A tyrosine on a strand, flanked in sequence by a lysine and an asparagine, lay at the centre of the modelled binding site on Hcp, a type VI secretion system secreted protein from Aquiflexum. The binder was an 87-residue miniprotein. All structures and binding effects described here were computed, and none was observed experimentally.

Target sequence: MAKFSDSALLKTKTRGMIYIDLFSGYGQPSTTQIVMKNIQGQEELLMSFDGNVTHHELGSARKLKYNKLEIRTTIHDVHDNPIEKIDMSLSIKVFDLDASEVETNFSMKTIGMGTILYSDFHITIM

Starting binder sequence: HSEMERLLEEIFGGRLQDRGFSLDDVADEVEVAVESYRDQGASRDQIVALLQQHVDADADELGVEEGDITDEDLRRLVDQVYAESDQ

That tyrosine, target Y66, was surrounded by binder V32, A33, S36 and Y37 from helix 3 and H54 from helix 4. Binder Q40 hydrogen-bonded to the target backbone at I39 and Y66. Around this centre, binder D24 and D25 formed salt bridges with target R15, D28 with target R62, and D58 and E61 with target K11. Each step made a substitution in the parent sequence, the best binder up to that point, and was compared with it.

In the first step, Y37M reduced predicted binding. The binder's tyrosine had rested against target I39 and Y66, whereas the methionine variant could not be placed reliably on the target. A flexible chain may have been a poor substitute for the ring and its hydroxyl.

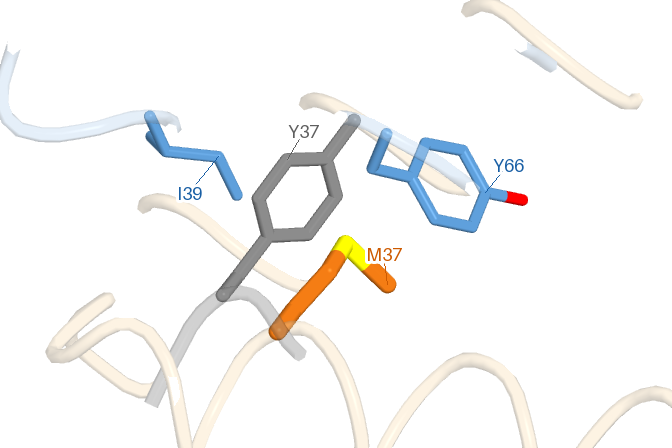
Y37M beside target I39 and Y66, with the old side chain in gray, the new one in orange and target residues in blue. The close-ups each come from a single predicted structure, whose polar contacts are dashed; the text counts only contacts that most of the models share.

Q40D was predicted to be damaging. Glutamine had lain against target N38 and I39 while hydrogen-bonding to the backbone, and no dependable pose emerged with aspartate. The shorter, charged side chain cannot donate hydrogen bonds and may have been costly to bury there.

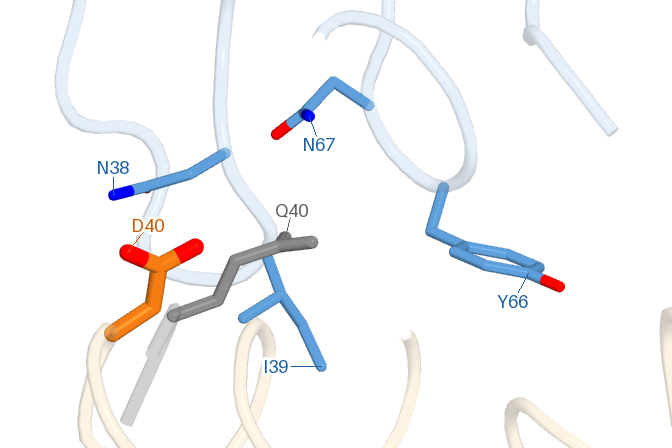
Q40D with target N38, I39, Y66 and N67.

With Q40M at the same position, the modelled interface deteriorated and the binder's placement again became uncertain. Methionine is close to glutamine in length but lacks its amide, suggesting that bulk without polar groups was poorly suited to this stretch of target backbone. Q40 was retained.

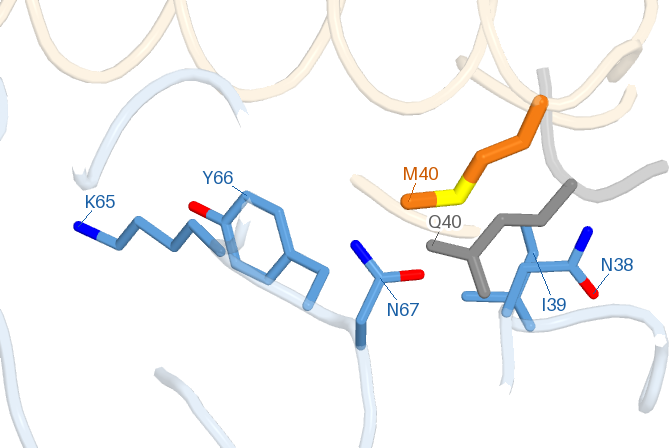
Q40M with target N38, I39, K65, Y66 and N67.

Y37F lowered predicted binding and gave no trustworthy pose. Phenylalanine preserved the ring that had touched target I39 and Y66 and removed only the hydroxyl. That group therefore appeared to matter, although it had no identified hydrogen bond to the target that would explain why.

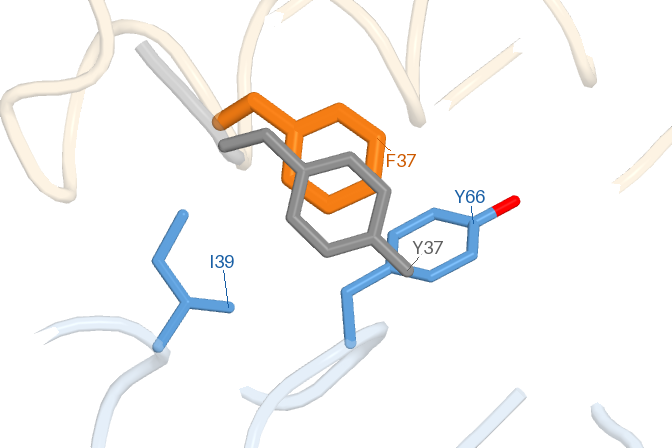
Y37F next to target I39 and Y66.

The charge reversal E29K was predicted to be damaging. Glutamate had only grazed target K13, T14, K65 and Y66, yet the lysine variant had no well-defined binding pose. Repulsion from the nearby target lysines was a plausible cause.

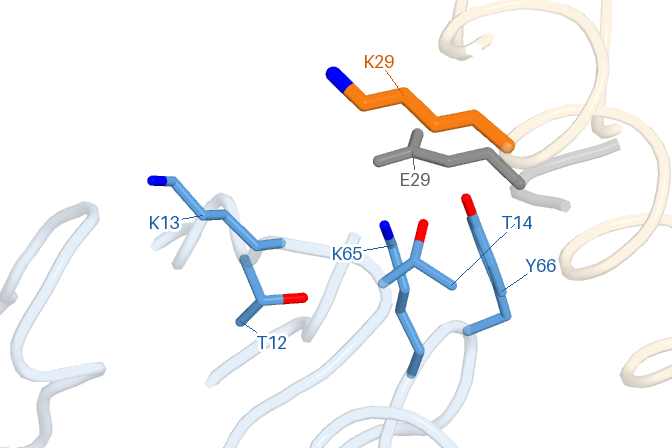
E29K with target T12, K13, T14, K65 and Y66.

H1M left predicted binding unchanged. Neither histidine nor methionine made a persistent target contact from the binder's N-terminal loop, and the parent sequence was kept.

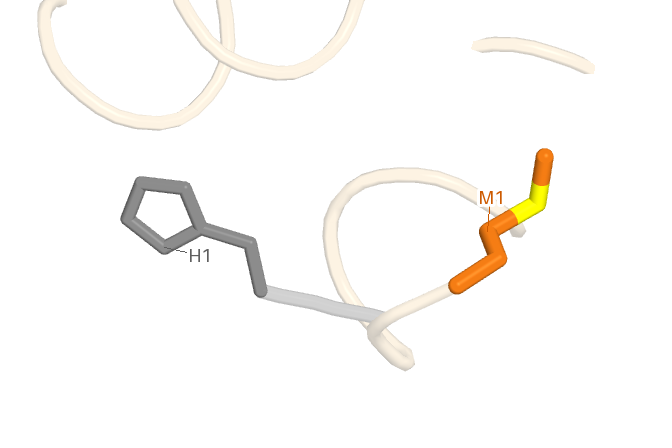
H1M, with the old binder laid onto the new pose and no target residue near enough to draw.

D24E was predicted to be tolerated, with no net gain. The longer glutamate lost the salt bridge to target R15, while binder E29 acquired a hydrogen bond to target T14. Either this offset the loss or the bridge had contributed little, given that binder D25 also paired with R15. D24 stayed.

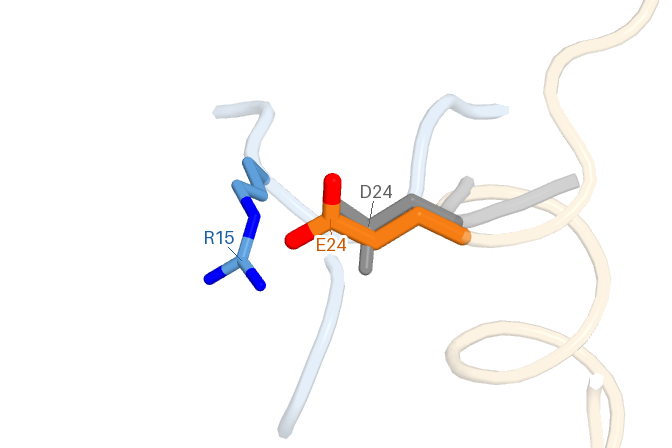
D24E beside target R15.

The modelled interface deteriorated with E35P. Glutamate had made no lasting target contact at this stage, but the proline variant could not be positioned with confidence. Proline lacks the backbone NH that a helix needs, so it probably distorted helix 3, which carried most of the interface.

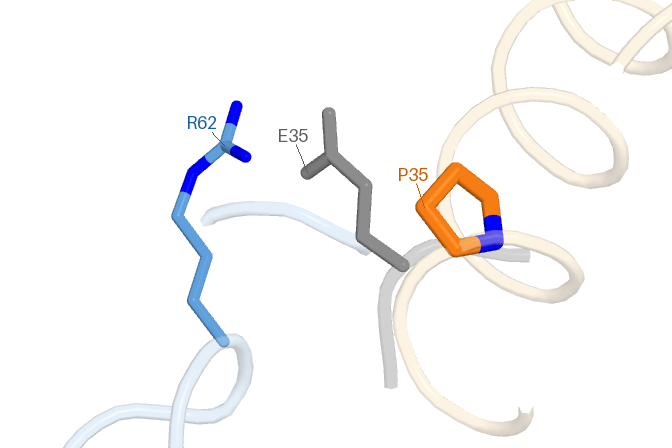
E35P near target R62.

E29D improved predicted binding and was carried forward. Where glutamate had merely brushed the target, aspartate formed a hydrogen bond to target T14. The shorter side chain kept a negative charge near the target lysines and may have held its carboxylate in a better-defined position.

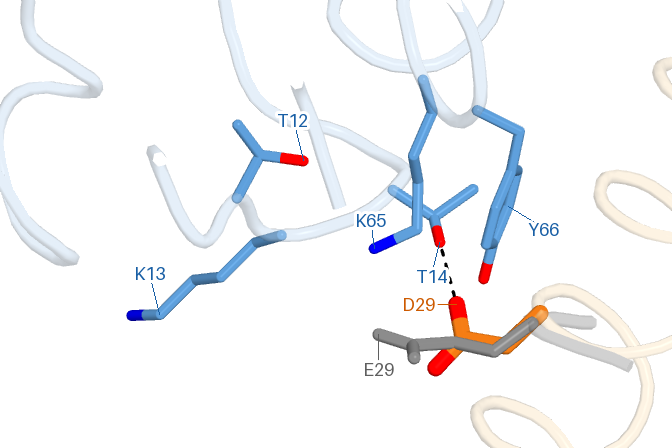
E29D with target T12, K13, T14, K65 and Y66.

S36N improved predicted binding by a large margin and entered the parent sequence. Serine had touched target Y66 and hydrogen-bonded to the backbone of target K65. Asparagine gave up the Y66 contact but bonded to the backbone of both R62 and K65, apparently because its amide reached farther than the hydroxyl.

Neighbouring contacts shifted too. Binder D28 gained a hydrogen bond to target T14, while binder D29 exchanged its own bond to T14 for a simple contact and formed a salt bridge with target K65. Some of the benefit may have come from this rearrangement.

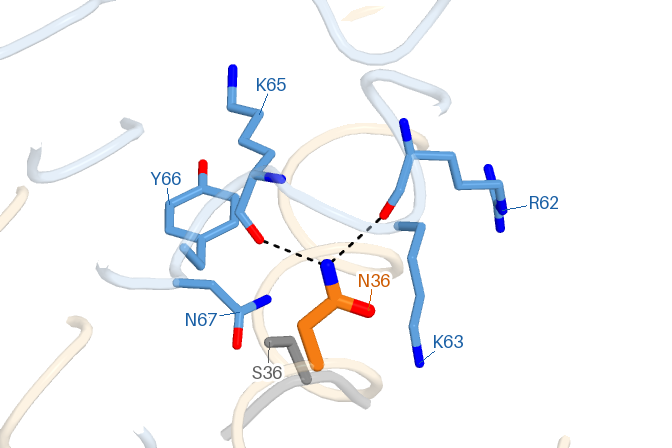
S36N with target R62, K63, K65, Y66 and N67.

Predicted binding was unchanged by A83E. This position in binder helix 5 had no stable target contact with either side chain, so the added charge had no evident partner. The substitution was not adopted.

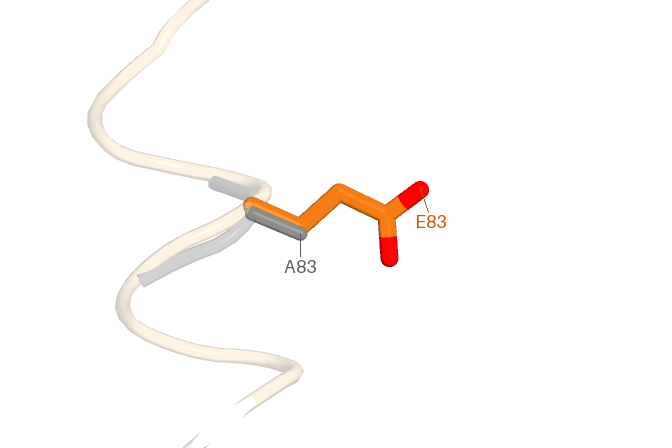
A83E, with no target residue close enough to be drawn.

Y37M, repeated in the parent sequence that now held D29 and N36, sharply reduced predicted binding. The binder's tyrosine had been leaning on target Y66, and methionine once more left the pose unresolved. The gains elsewhere on helix 3 had evidently not made this residue dispensable.

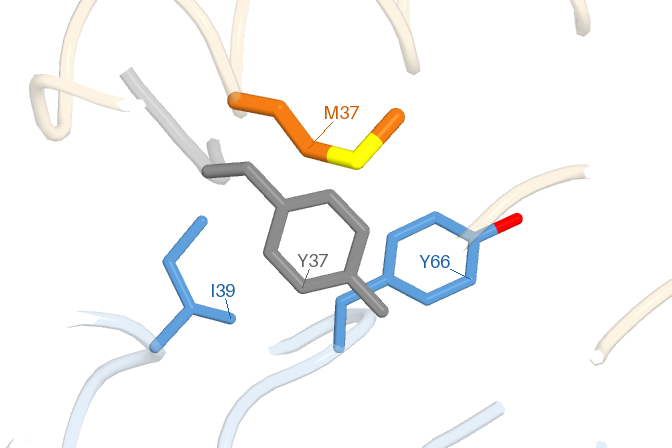
Y37M in the updated parent sequence, with target I39 and Y66.

D28W was predicted to be advantageous and was carried forward. Aspartate had formed a hydrogen bond with target T14 and a salt bridge with target R62. Tryptophan replaced these with contacts across target R15, A61, R62 and K65, while binder D29 settled against target Y66 and both D29 and V32 drew away from T14. Arginine and lysine have long aliphatic stems and cationic tips, both of which suit an indole ring, and this broad contact probably outweighed the lost polar bonds.

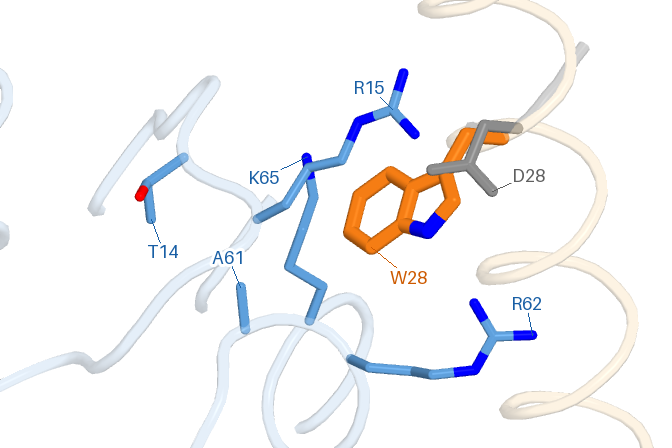
D28W with target T14, R15, A61, R62 and K65.

With E35Y, the modelled interface deteriorated severely. In this parent sequence, binder E35 formed a salt bridge with target R62, and tyrosine made no consistent contact in its place. Binder W28 also shifted away from target K65 and toward T14. With D28 gone, E35 may have become an important counter-charge for R62.

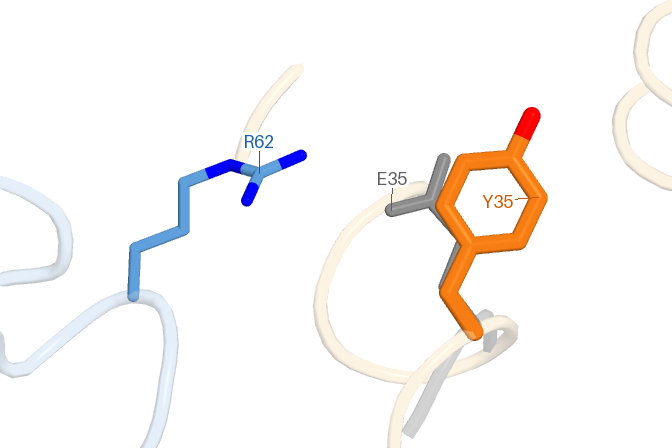
E35Y beside target R62.

A33L was predicted to be tolerated but brought no advantage. Alanine and leucine both touched target Y66, so there seemed to be room for a larger nonpolar group, though it found no new partner. A33 was kept.

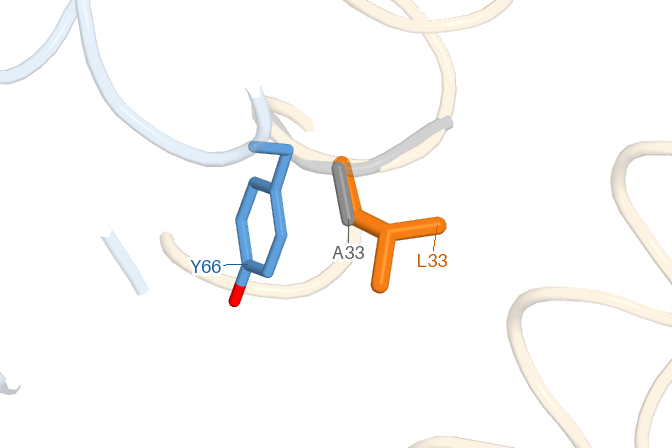
A33L against target Y66.

V32A also left predicted binding about where it had been. Valine had contacted target R62 and Y66, whereas alanine reached only R62. Binder E35 moved against R62 and binder N36 gained a further hydrogen bond to it, which may have compensated. The parent sequence kept valine.

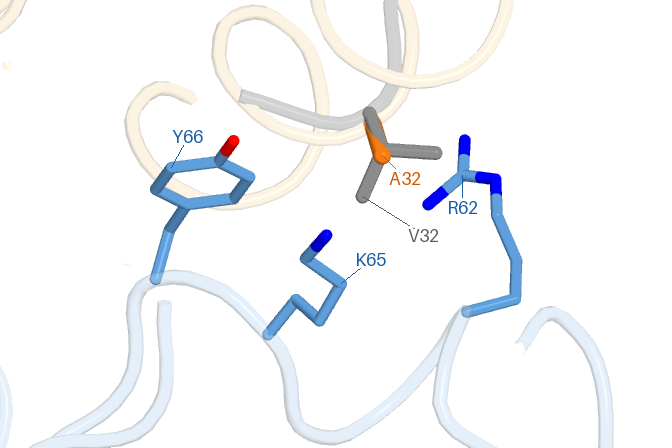
V32A with target R62, K65 and Y66.

N36H was predicted to be highly damaging. Histidine retained the hydrogen bond to the backbone of target R62 and touched target K63, but lost the bond to K65 that both serine and asparagine had made. Binder D29 also lost its contact and hydrogen bond with target Y66, and binder Q40 its bond to the Y66 backbone. A new backbone hydrogen bond between binder D24 and target R15 did not make up for this. The bulkier ring probably displaced helix 3 from the centre of the site.

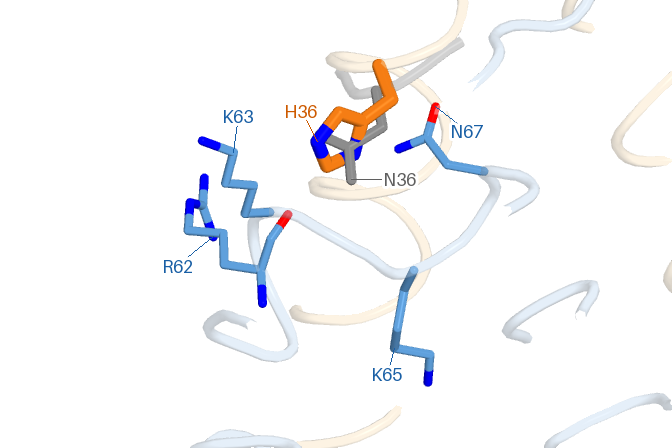
N36H with target R62, K63, K65 and N67.

Q40S produced no appreciable change in predicted binding and was not adopted. Glutamine had hydrogen-bonded to target N67 and to the backbone of I39 and Y66, while serine merely touched target N38. The contacts did not explain why this loss was tolerated. A small, neutral, polar residue may have been less disruptive than aspartate or methionine, or the improved parent sequence may have depended less on this position.

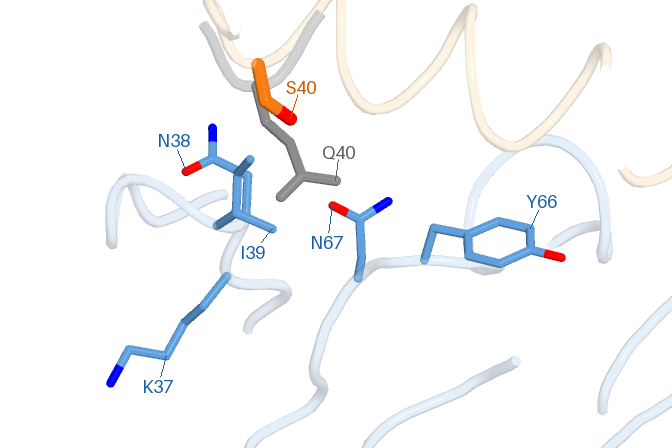
Q40S with target K37, N38, I39, Y66 and N67.

The best design overall combined D28W, E29D and S36N, all in helix 3. Its predicted binding was far better than that of the starting binder, and its interface was modelled with confidence.

Final binder sequence: HSEMERLLEEIFGGRLQDRGFSLDDVAWDVEVAVENYRDQGASRDQIVALLQQHVDADADELGVEEGDITDEDLRRLVDQVYAESDQ

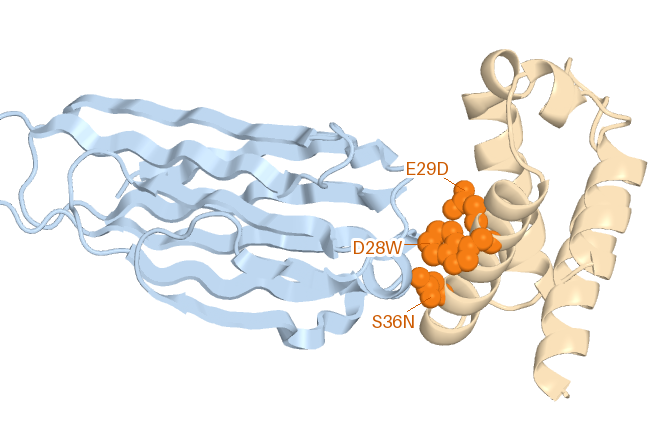
The final complex, with the target in pale blue, the binder in pale orange and the side chains that differ from the start as orange spheres.

Taken together, the predictions favored an unbroken helix lying across target Y66 and the adjoining basic residues. Binder position 36 was best served by asparagine, whose compact amide reached the target backbone at R62 and K65. Position 28 favored tryptophan over aspartate against target R15, A61, R62 and K65, and position 37 favored tyrosine against Y66. Acidic residues suited position 29, where aspartate paired with target K65, and position 35, where glutamate paired with R62. Position 40 accepted a neutral polar side chain, glutamine or, in the improved binder, serine.

Nonpolar positions 32 and 33 allowed some variation in size, and the substitutions at 1, 24 and 83 made little predicted difference. Binder D25, H54 and D58 remained in the interface but were not tested. The predictions argued against lysine at 29, proline or tyrosine at 35, histidine at 36, methionine or phenylalanine at 37, and aspartate or methionine at 40.